Nanobody variants against a fatty-acyl-CoA synthase

The target is a fatty-acyl-CoA synthase from the Terrabacteria group.

Target sequence: MIITGGENVYSPEVERVLAEHPDVADVAVIGVPDDRWGESVKAVVQPVDGHSLDPDDLVAYARRRLAGYKVPRSIDVVAEMPRNATGKILKKVLRHPYWPDRAI

Starting nanobody, numbered sequentially along the chain: QVQLVESGGGLVQPGGSLRLSCAASGFNPATLIVMAHGWFRQAPGQGLEAVAAILIIHPGTYYADSVKGRFTISRDNSKNTLYLQMNSLRAEDTAVYYCAAEVFDIDEEGKVTKYWGQGTLVTVSS

Modelled complex:
Amino acid sequence: MIITGGENVYSPEVERVLAEHPDVADVAVIGVPDDRWGESVKAVVQPVDGHSLDPDDLVAYARRRLAGYKVPRSIDVVAEMPRNATGKILKKVLRHPYWPDRAI
Amino acid sequence: QVQLVESGGGLVQPGGSLRLSCAASGFNPATLIVMAHGWFRQAPGQGLEAVAAILIIHPGTYYADSVKGRFTISRDNSKNTLYLQMNSLRAEDTAVYYCAAEVFDIDEEGKVTKYWGQGTLVTVSS
């Protein structure tokens, strides 16, 4: 669960909407730190092979289908999702660069 | 055993160039995910400074303000080798340069470990 501006966002709801986009092969929705909102909604997306994916188009797609506070404020496009041996997407890996104990 | 080995340091005149390499070995891709790979430096009497990094999963690069436009970080994934091209070198770039990697262990409850190389000395002097 992501808390943005005091609102609760359930990542599976947002993931289901974004997964229906024809250029999206896979998606993971995470919360990232945000100075204004405390936490903001980020979608990490893997495009369908051979397709390009415009983050602005995906945001517009989501805005037509979700309440405003549930719409991702940022999109990361990745070549491949990090997974464990059973095929589960490793959201800990996706979140790691954004949270305050991260030092690079 | 994860191991990072730097090379390419040396003595160079101001305005010159050097290319640092960091060879990475001992990664088992079935159990380890490299999340970030980068360069730090330490000048005499100073603390560690992050110089440049590549984020592996979320593509992106970081550069310290002091090196932007002069240094270029790159990675050859087929060789597991990180490079730092250093151009327009200045005396204040003199430091020991360290390669570092952040690694996520899938099997150890998602433990994140930083690995460090031994360092390579860069001296910029007339």

Every statement about binding is inferred from computed structures, and neither structures nor outcomes are measured.

Carrying P59I in CDR2 and K114W in CDR3, the binder is predicted to attach about as firmly as the starting design, which remains the parent sequence. Binder Pro59 only grazes target Val77, whereas Ile59 rests on target Ala79. Binder Lys114 has no steady partner, whereas Trp114 lies against target Ala103 and Ile104. Packing against target Val44, Pro82 and Val93 is lost elsewhere, which may cancel these gains.

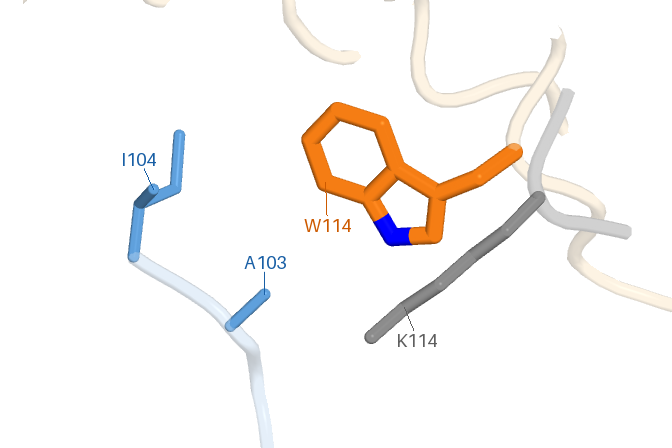
K114W is shown with the old side chain in gray, the new one in orange, and target Ala103 and Ile104 in blue. In every panel, a dashed line is a polar contact in that particular model; a bond that most other predictions lack is treated as absent in the text.

Set against the parent sequence, the I57L design is about level in predicted binding. Both isomers pack from CDR2 against target Pro82, suggesting that this loop accepts either branching pattern. Binder His58 gains a hydrogen bond to target Tyr98 and binder Pro59 meets target Asp76, without evident benefit.

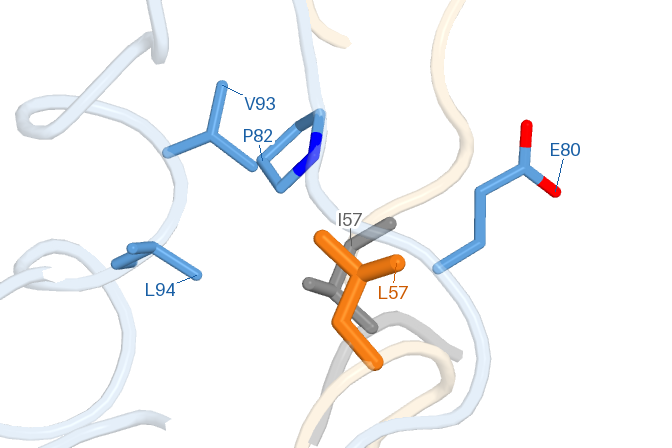
I57L is shown with target Glu80, Pro82, Val93 and Leu94.

F104L versus the parent sequence gives the predicted advantage to the parent. Binder Phe104, in CDR3, covers Lys92 and Val93 on a target helix. The variant cannot be placed reliably, so its contacts are unknown, but leucine plausibly covers less of that surface than a broad, flat ring.

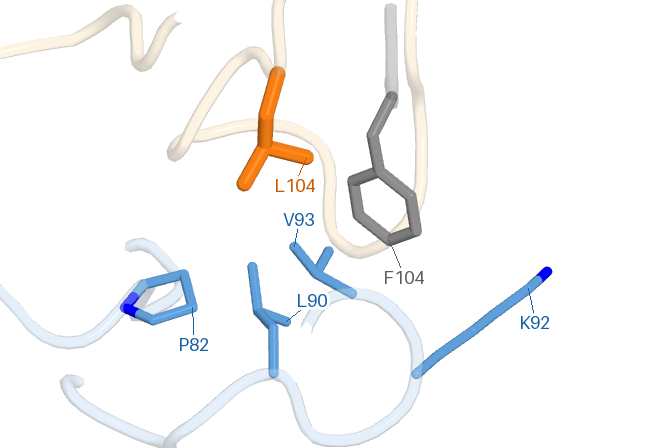
F104L is shown with target Leu90, Lys92 and Val93.

Calculations indicate that E102K with V112I, both in CDR3, is roughly neutral toward complex formation. Binder Glu102 hydrogen-bonds to target His96 and forms a salt bridge with target Arg102. Lysine keeps the His96 bond and trades the bridge for hydrogen bonds to the target backbone at Arg102 and Ile104, which may explain why this design tolerates a reversed charge. Binder Ile112 leans on His96 as valine does.

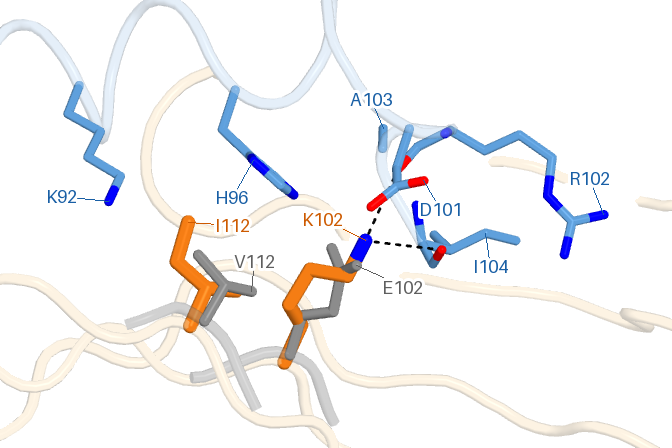
E102K and V112I are shown with target His96, Arg102 and Ile104.

For the I33M design, the computed verdict is an impaired binder. Binder Ile33, in CDR1, sits against target Val93, and no trustworthy complex emerges with methionine. Both are nonpolar, so the contact may depend on isoleucine's compact, less flexible shape.

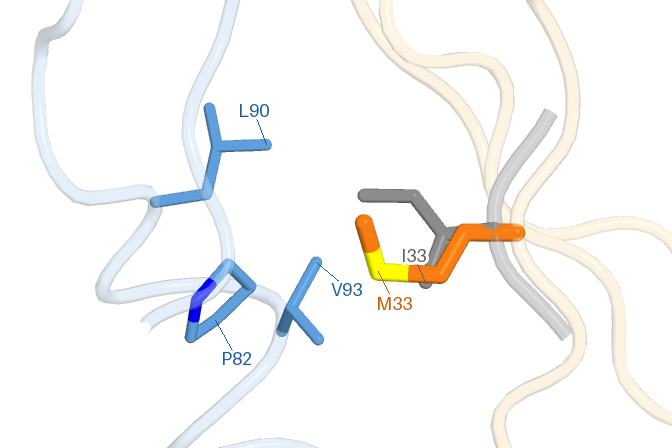
I33M is shown with target Pro82, Leu90 and Val93.

Following I57P and H58Y in CDR2, predicted binding is reduced. Binder Ile57 touches target Pro82. Binder His58 nestles among target Val44, Asp76, Leu94, Pro97 and Tyr98, hydrogen-bonding to Asp76 and the Leu94 backbone. The variant's placement is uncertain. Proline could strain the loop or tyrosine could crowd the site, and the effects cannot be separated.

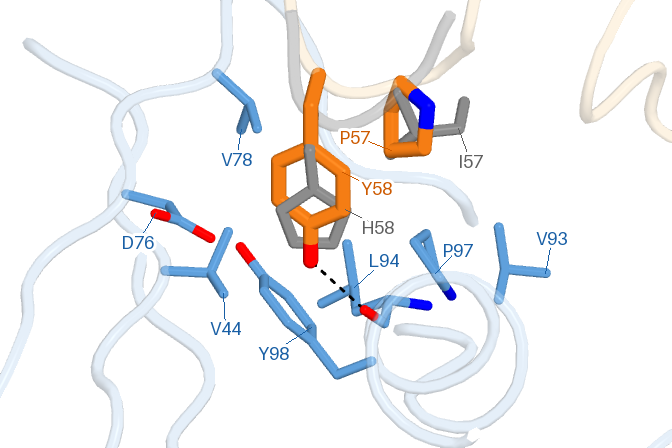
I57P and H58Y are shown with target Asp76, Leu94, Pro97 and Tyr98.

With L55V in CDR2 and V112L in CDR3, the binder is expected to attach less firmly. In the parent sequence, Leu55 brushes target Pro97 and Arg102, while Val112 packs against target His96. The new contacts are unresolved. Shorter reach at 55 or altered branching at 112 could be responsible.

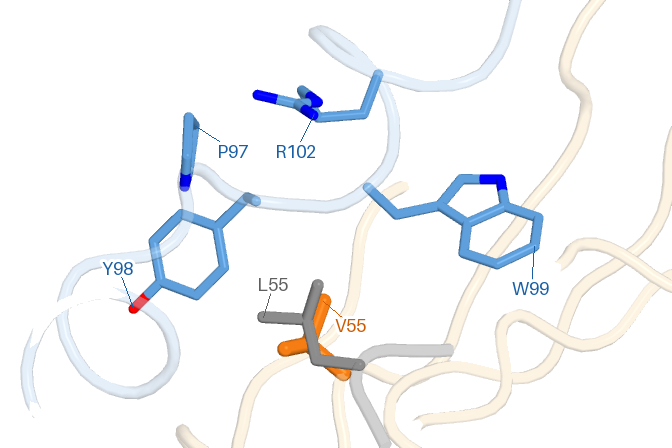
L55V is shown with target Pro97, Tyr98, Trp99 and Arg102.

Compared with the parent sequence, the F104V design has inferior predicted binding. This CDR3 mutation removes the ring lying over target Lys92 and Val93 and yields no dependable model. Since leucine also falls short, hydrophobicity alone seems insufficient here.

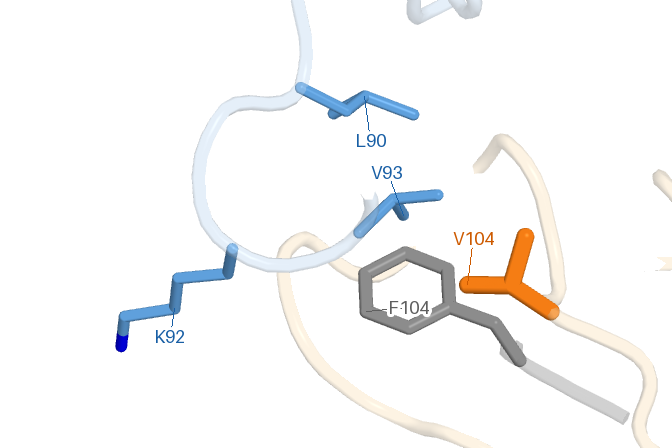
F104V is shown with target Leu90, Lys92 and Val93.

I106L versus the parent sequence is a predicted tie. Binder Ile106, in CDR3, contacts the target loop residues Asn84 and Leu90, while leucine keeps only Asn84. The Leu90 contact therefore appears dispensable for an aliphatic side chain of this size.

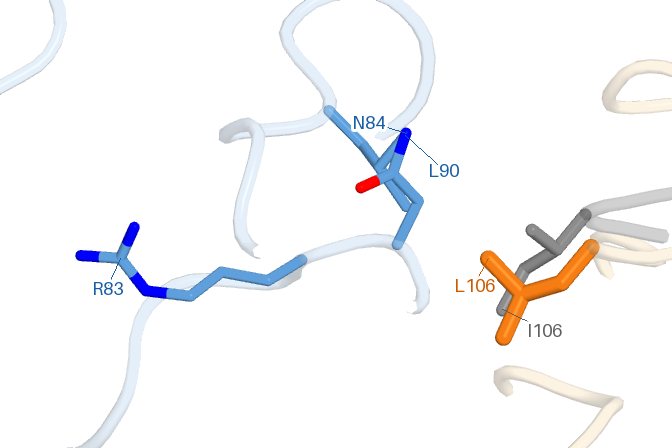
I106L is shown with target Arg83, Asn84 and Leu90.

Calculations indicate that I106F disfavors complex formation. No clear bound arrangement emerges to show what becomes of the contacts with target Asn84 and Leu90. Given that leucine is tolerated at this CDR3 position, a rigid ring may simply be too bulky.

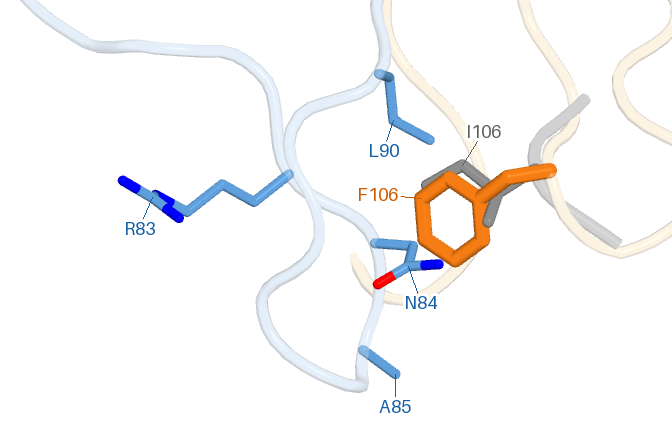
I106F is shown with target Arg83, Asn84, Ala85 and Leu90.

The modelled verdict on K114Y is a weaker binder. Binder Lys114, in CDR3, has no stable target contact to lose, and the variant's position is uncertain, so the contacts do not explain this result.

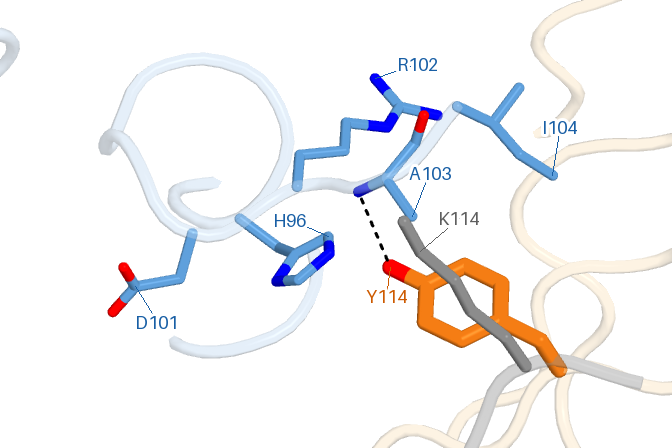
K114Y is shown with target His96, Arg102, Ala103 and Ile104.

Following K114T, predicted binding is enhanced, and this design becomes the parent sequence. Unlike lysine, binder Thr114 settles against target Ala103. Binder Glu102 also gains packing against target Arg102 and Ala103, plus a hydrogen bond to the Ala103 backbone. A short side chain may let the target's C-terminal tail lie closer to CDR3. Tryptophan also reaches Ala103, with no net gain alongside P59I, so the benefit may owe much to the new Glu102 contacts.

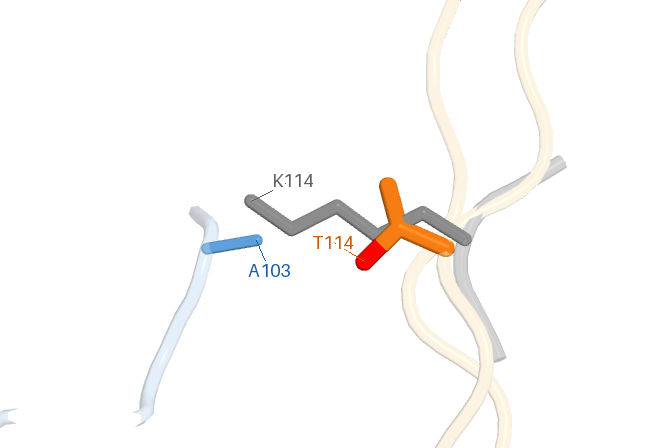
K114T is shown with target Ala103.

Carrying M35W in CDR1 and E102L in CDR3, the binder is predicted to attach far less firmly than the new parent sequence. Binder Met35 lies on target Val93 and His96, while Glu102 hydrogen-bonds to target His96 and the Ala103 backbone. Leucine's side chain cannot make those bonds, and tryptophan may be too large. Without a reliable structure or separate mutations, neither can take the blame alone.

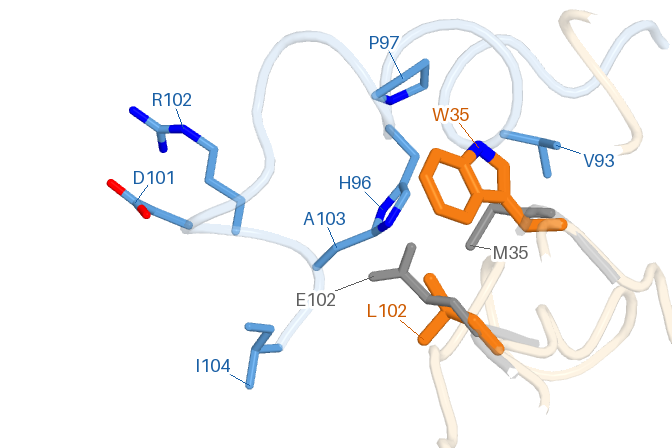
M35W and E102L are shown with target Val93, His96, Arg102 and Ala103.

Set against the parent sequence, the M35S design is far inferior in predicted binding. The complex is poorly defined, but small, polar serine probably cannot span target Val93 and His96 as methionine does. This single mutation isolates the importance of binder Met35.

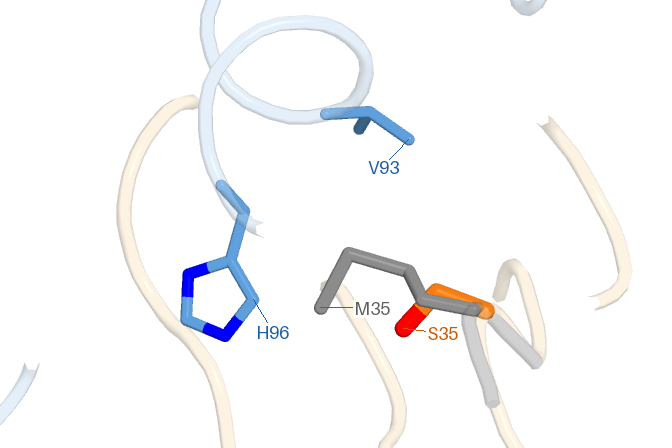
M35S is shown with target Val93 and His96.

M35L with A36Y, both in CDR1, versus the parent sequence gives the parent a large predicted advantage. Binder Met35 rests on the target helix and Ala36 against target Ile104, while the variant finds no convincing fit. Leucine may lack methionine's reach, or tyrosine may take space that Ile104 needs.

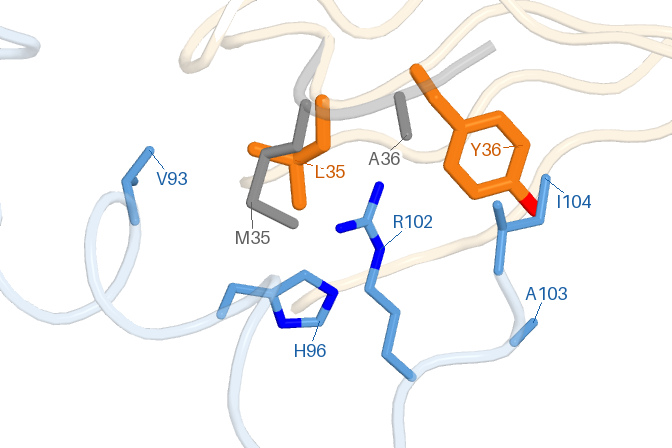
M35L and A36Y are shown with target Val93, His96 and Ile104.

Calculations indicate that I57V with H58V favors complex formation, and both CDR2 mutations join K114T in the parent sequence. Binder Val57 keeps isoleucine's contacts with target Pro82 and Val93. Val58 still touches target Asp76 and Leu94, but gives up histidine's hydrogen bonds and its packing against Val44, Pro97 and Tyr98. The contacts alone do not explain the gain. Compact valines may fit with less strain or avoid the cost of burying a polar ring, though neither mutation can be credited separately.

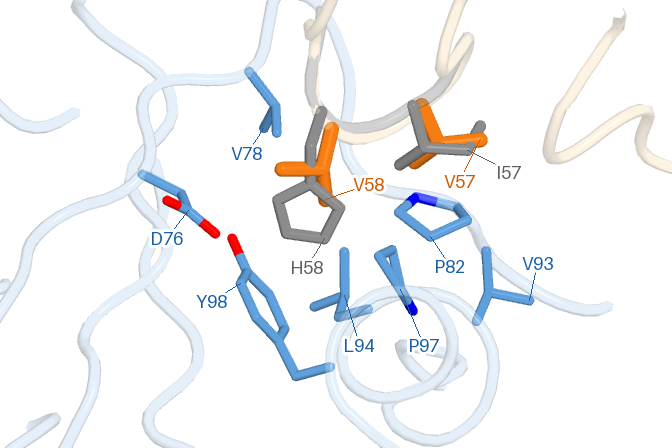
I57V and H58V are shown with target Asp76, Pro82, Val93 and Leu94.

For A36L in CDR1 with G110W in CDR3, the computed verdict is a greatly impaired binder. Binder Leu36 retains alanine's contact with target Ile104. The backbone of binder Gly110 hydrogen-bonds to target Lys92, which Trp110 merely skims. Binder Glu102 also loses its packing against Ile104, and Thr114 against target Ala103, suggesting that added bulk at one or both sites displaces the tail.

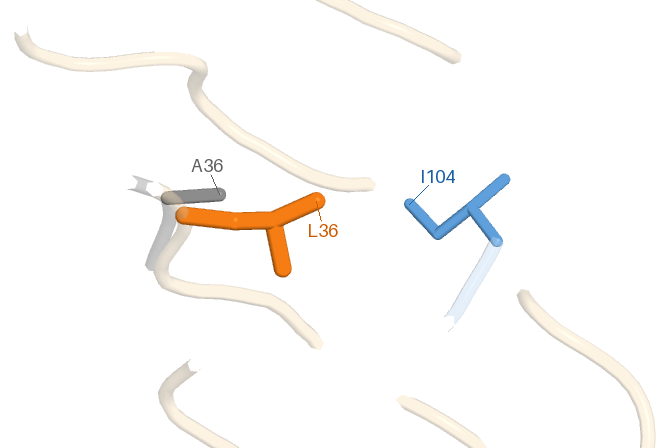
A36L is shown with target Ile104.

Following H37M in CDR1, predicted binding is enhanced, and the mutation is kept. Histidine and methionine both make only glancing contact with target Ile104, so direct packing offers little explanation. Binder Val58 gains a contact with Val78 on a target strand, hinting at a subtle shift in how the nanobody sits.

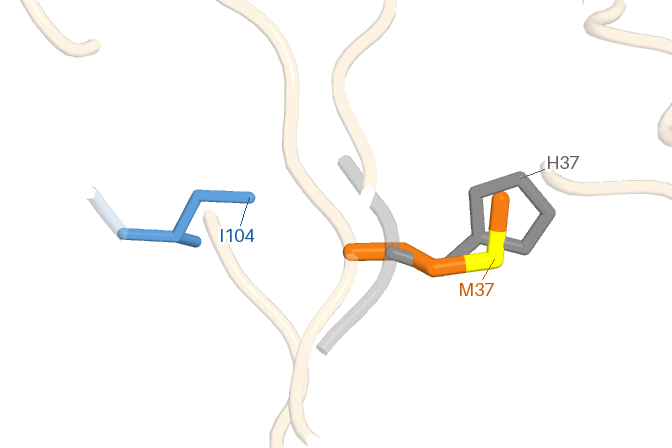
H37M is shown with target Ile104.

The best design of the series carries H37M, I57V, H58V and K114T. It ranks far above the start in predicted binding, and its interface is modelled with confidence.

Its sequence: QVQLVESGGGLVQPGGSLRLSCAASGFNPATLIVMAMGWFRQAPGQGLEAVAAILIVVPGTYYADSVKGRFTISRDNSKNTLYLQMNSLRAEDTAVYYCAAEVFDIDEEGKVTTYWGQGTLVTVSS

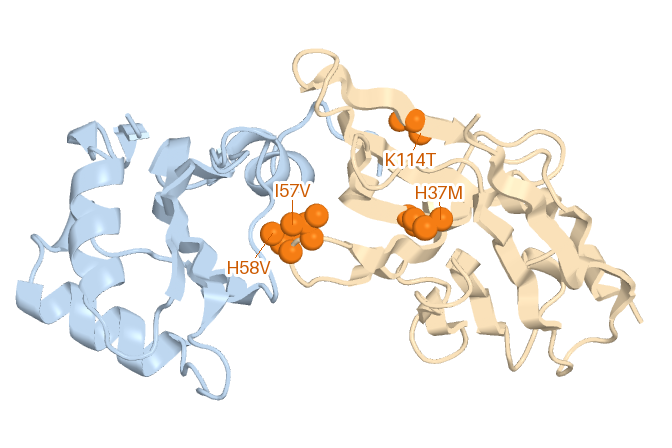
The whole final complex is shown with the target in pale blue, the binder in pale orange, and side chains that differ from the start as orange spheres.

The predictions favor a binder that covers the target helix around Lys92, Val93 and His96 with well-matched nonpolar side chains. Binder Met35 and the aromatic Phe104 have the clearest support, along with the branched Ile33, while Val112 also lies on this helix. Beside it, they favor valines together at binder positions 57 and 58, facing target Pro82, Asp76 and Val78, and isoleucine or leucine at 106, facing target Asn84.

Around the target's tail, Arg102 to Ile104, they favor threonine at binder position 114, a hydrogen-bonding side chain such as glutamate at 102, and methionine at 37, whose role seems indirect. Binder Ala36, Ala100 and framework Phe40 provide a nonpolar seat for Ile104.

The predictions argue against shrinking binder Met35 to serine or Phe104 to an aliphatic residue, and against methionine at 33, phenylalanine at 106 or tyrosine at 114. Bulky residues at 36 or 110, proline at 57, tyrosine at 58 and leucine at 102 also warrant caution, although that evidence comes only from paired mutations.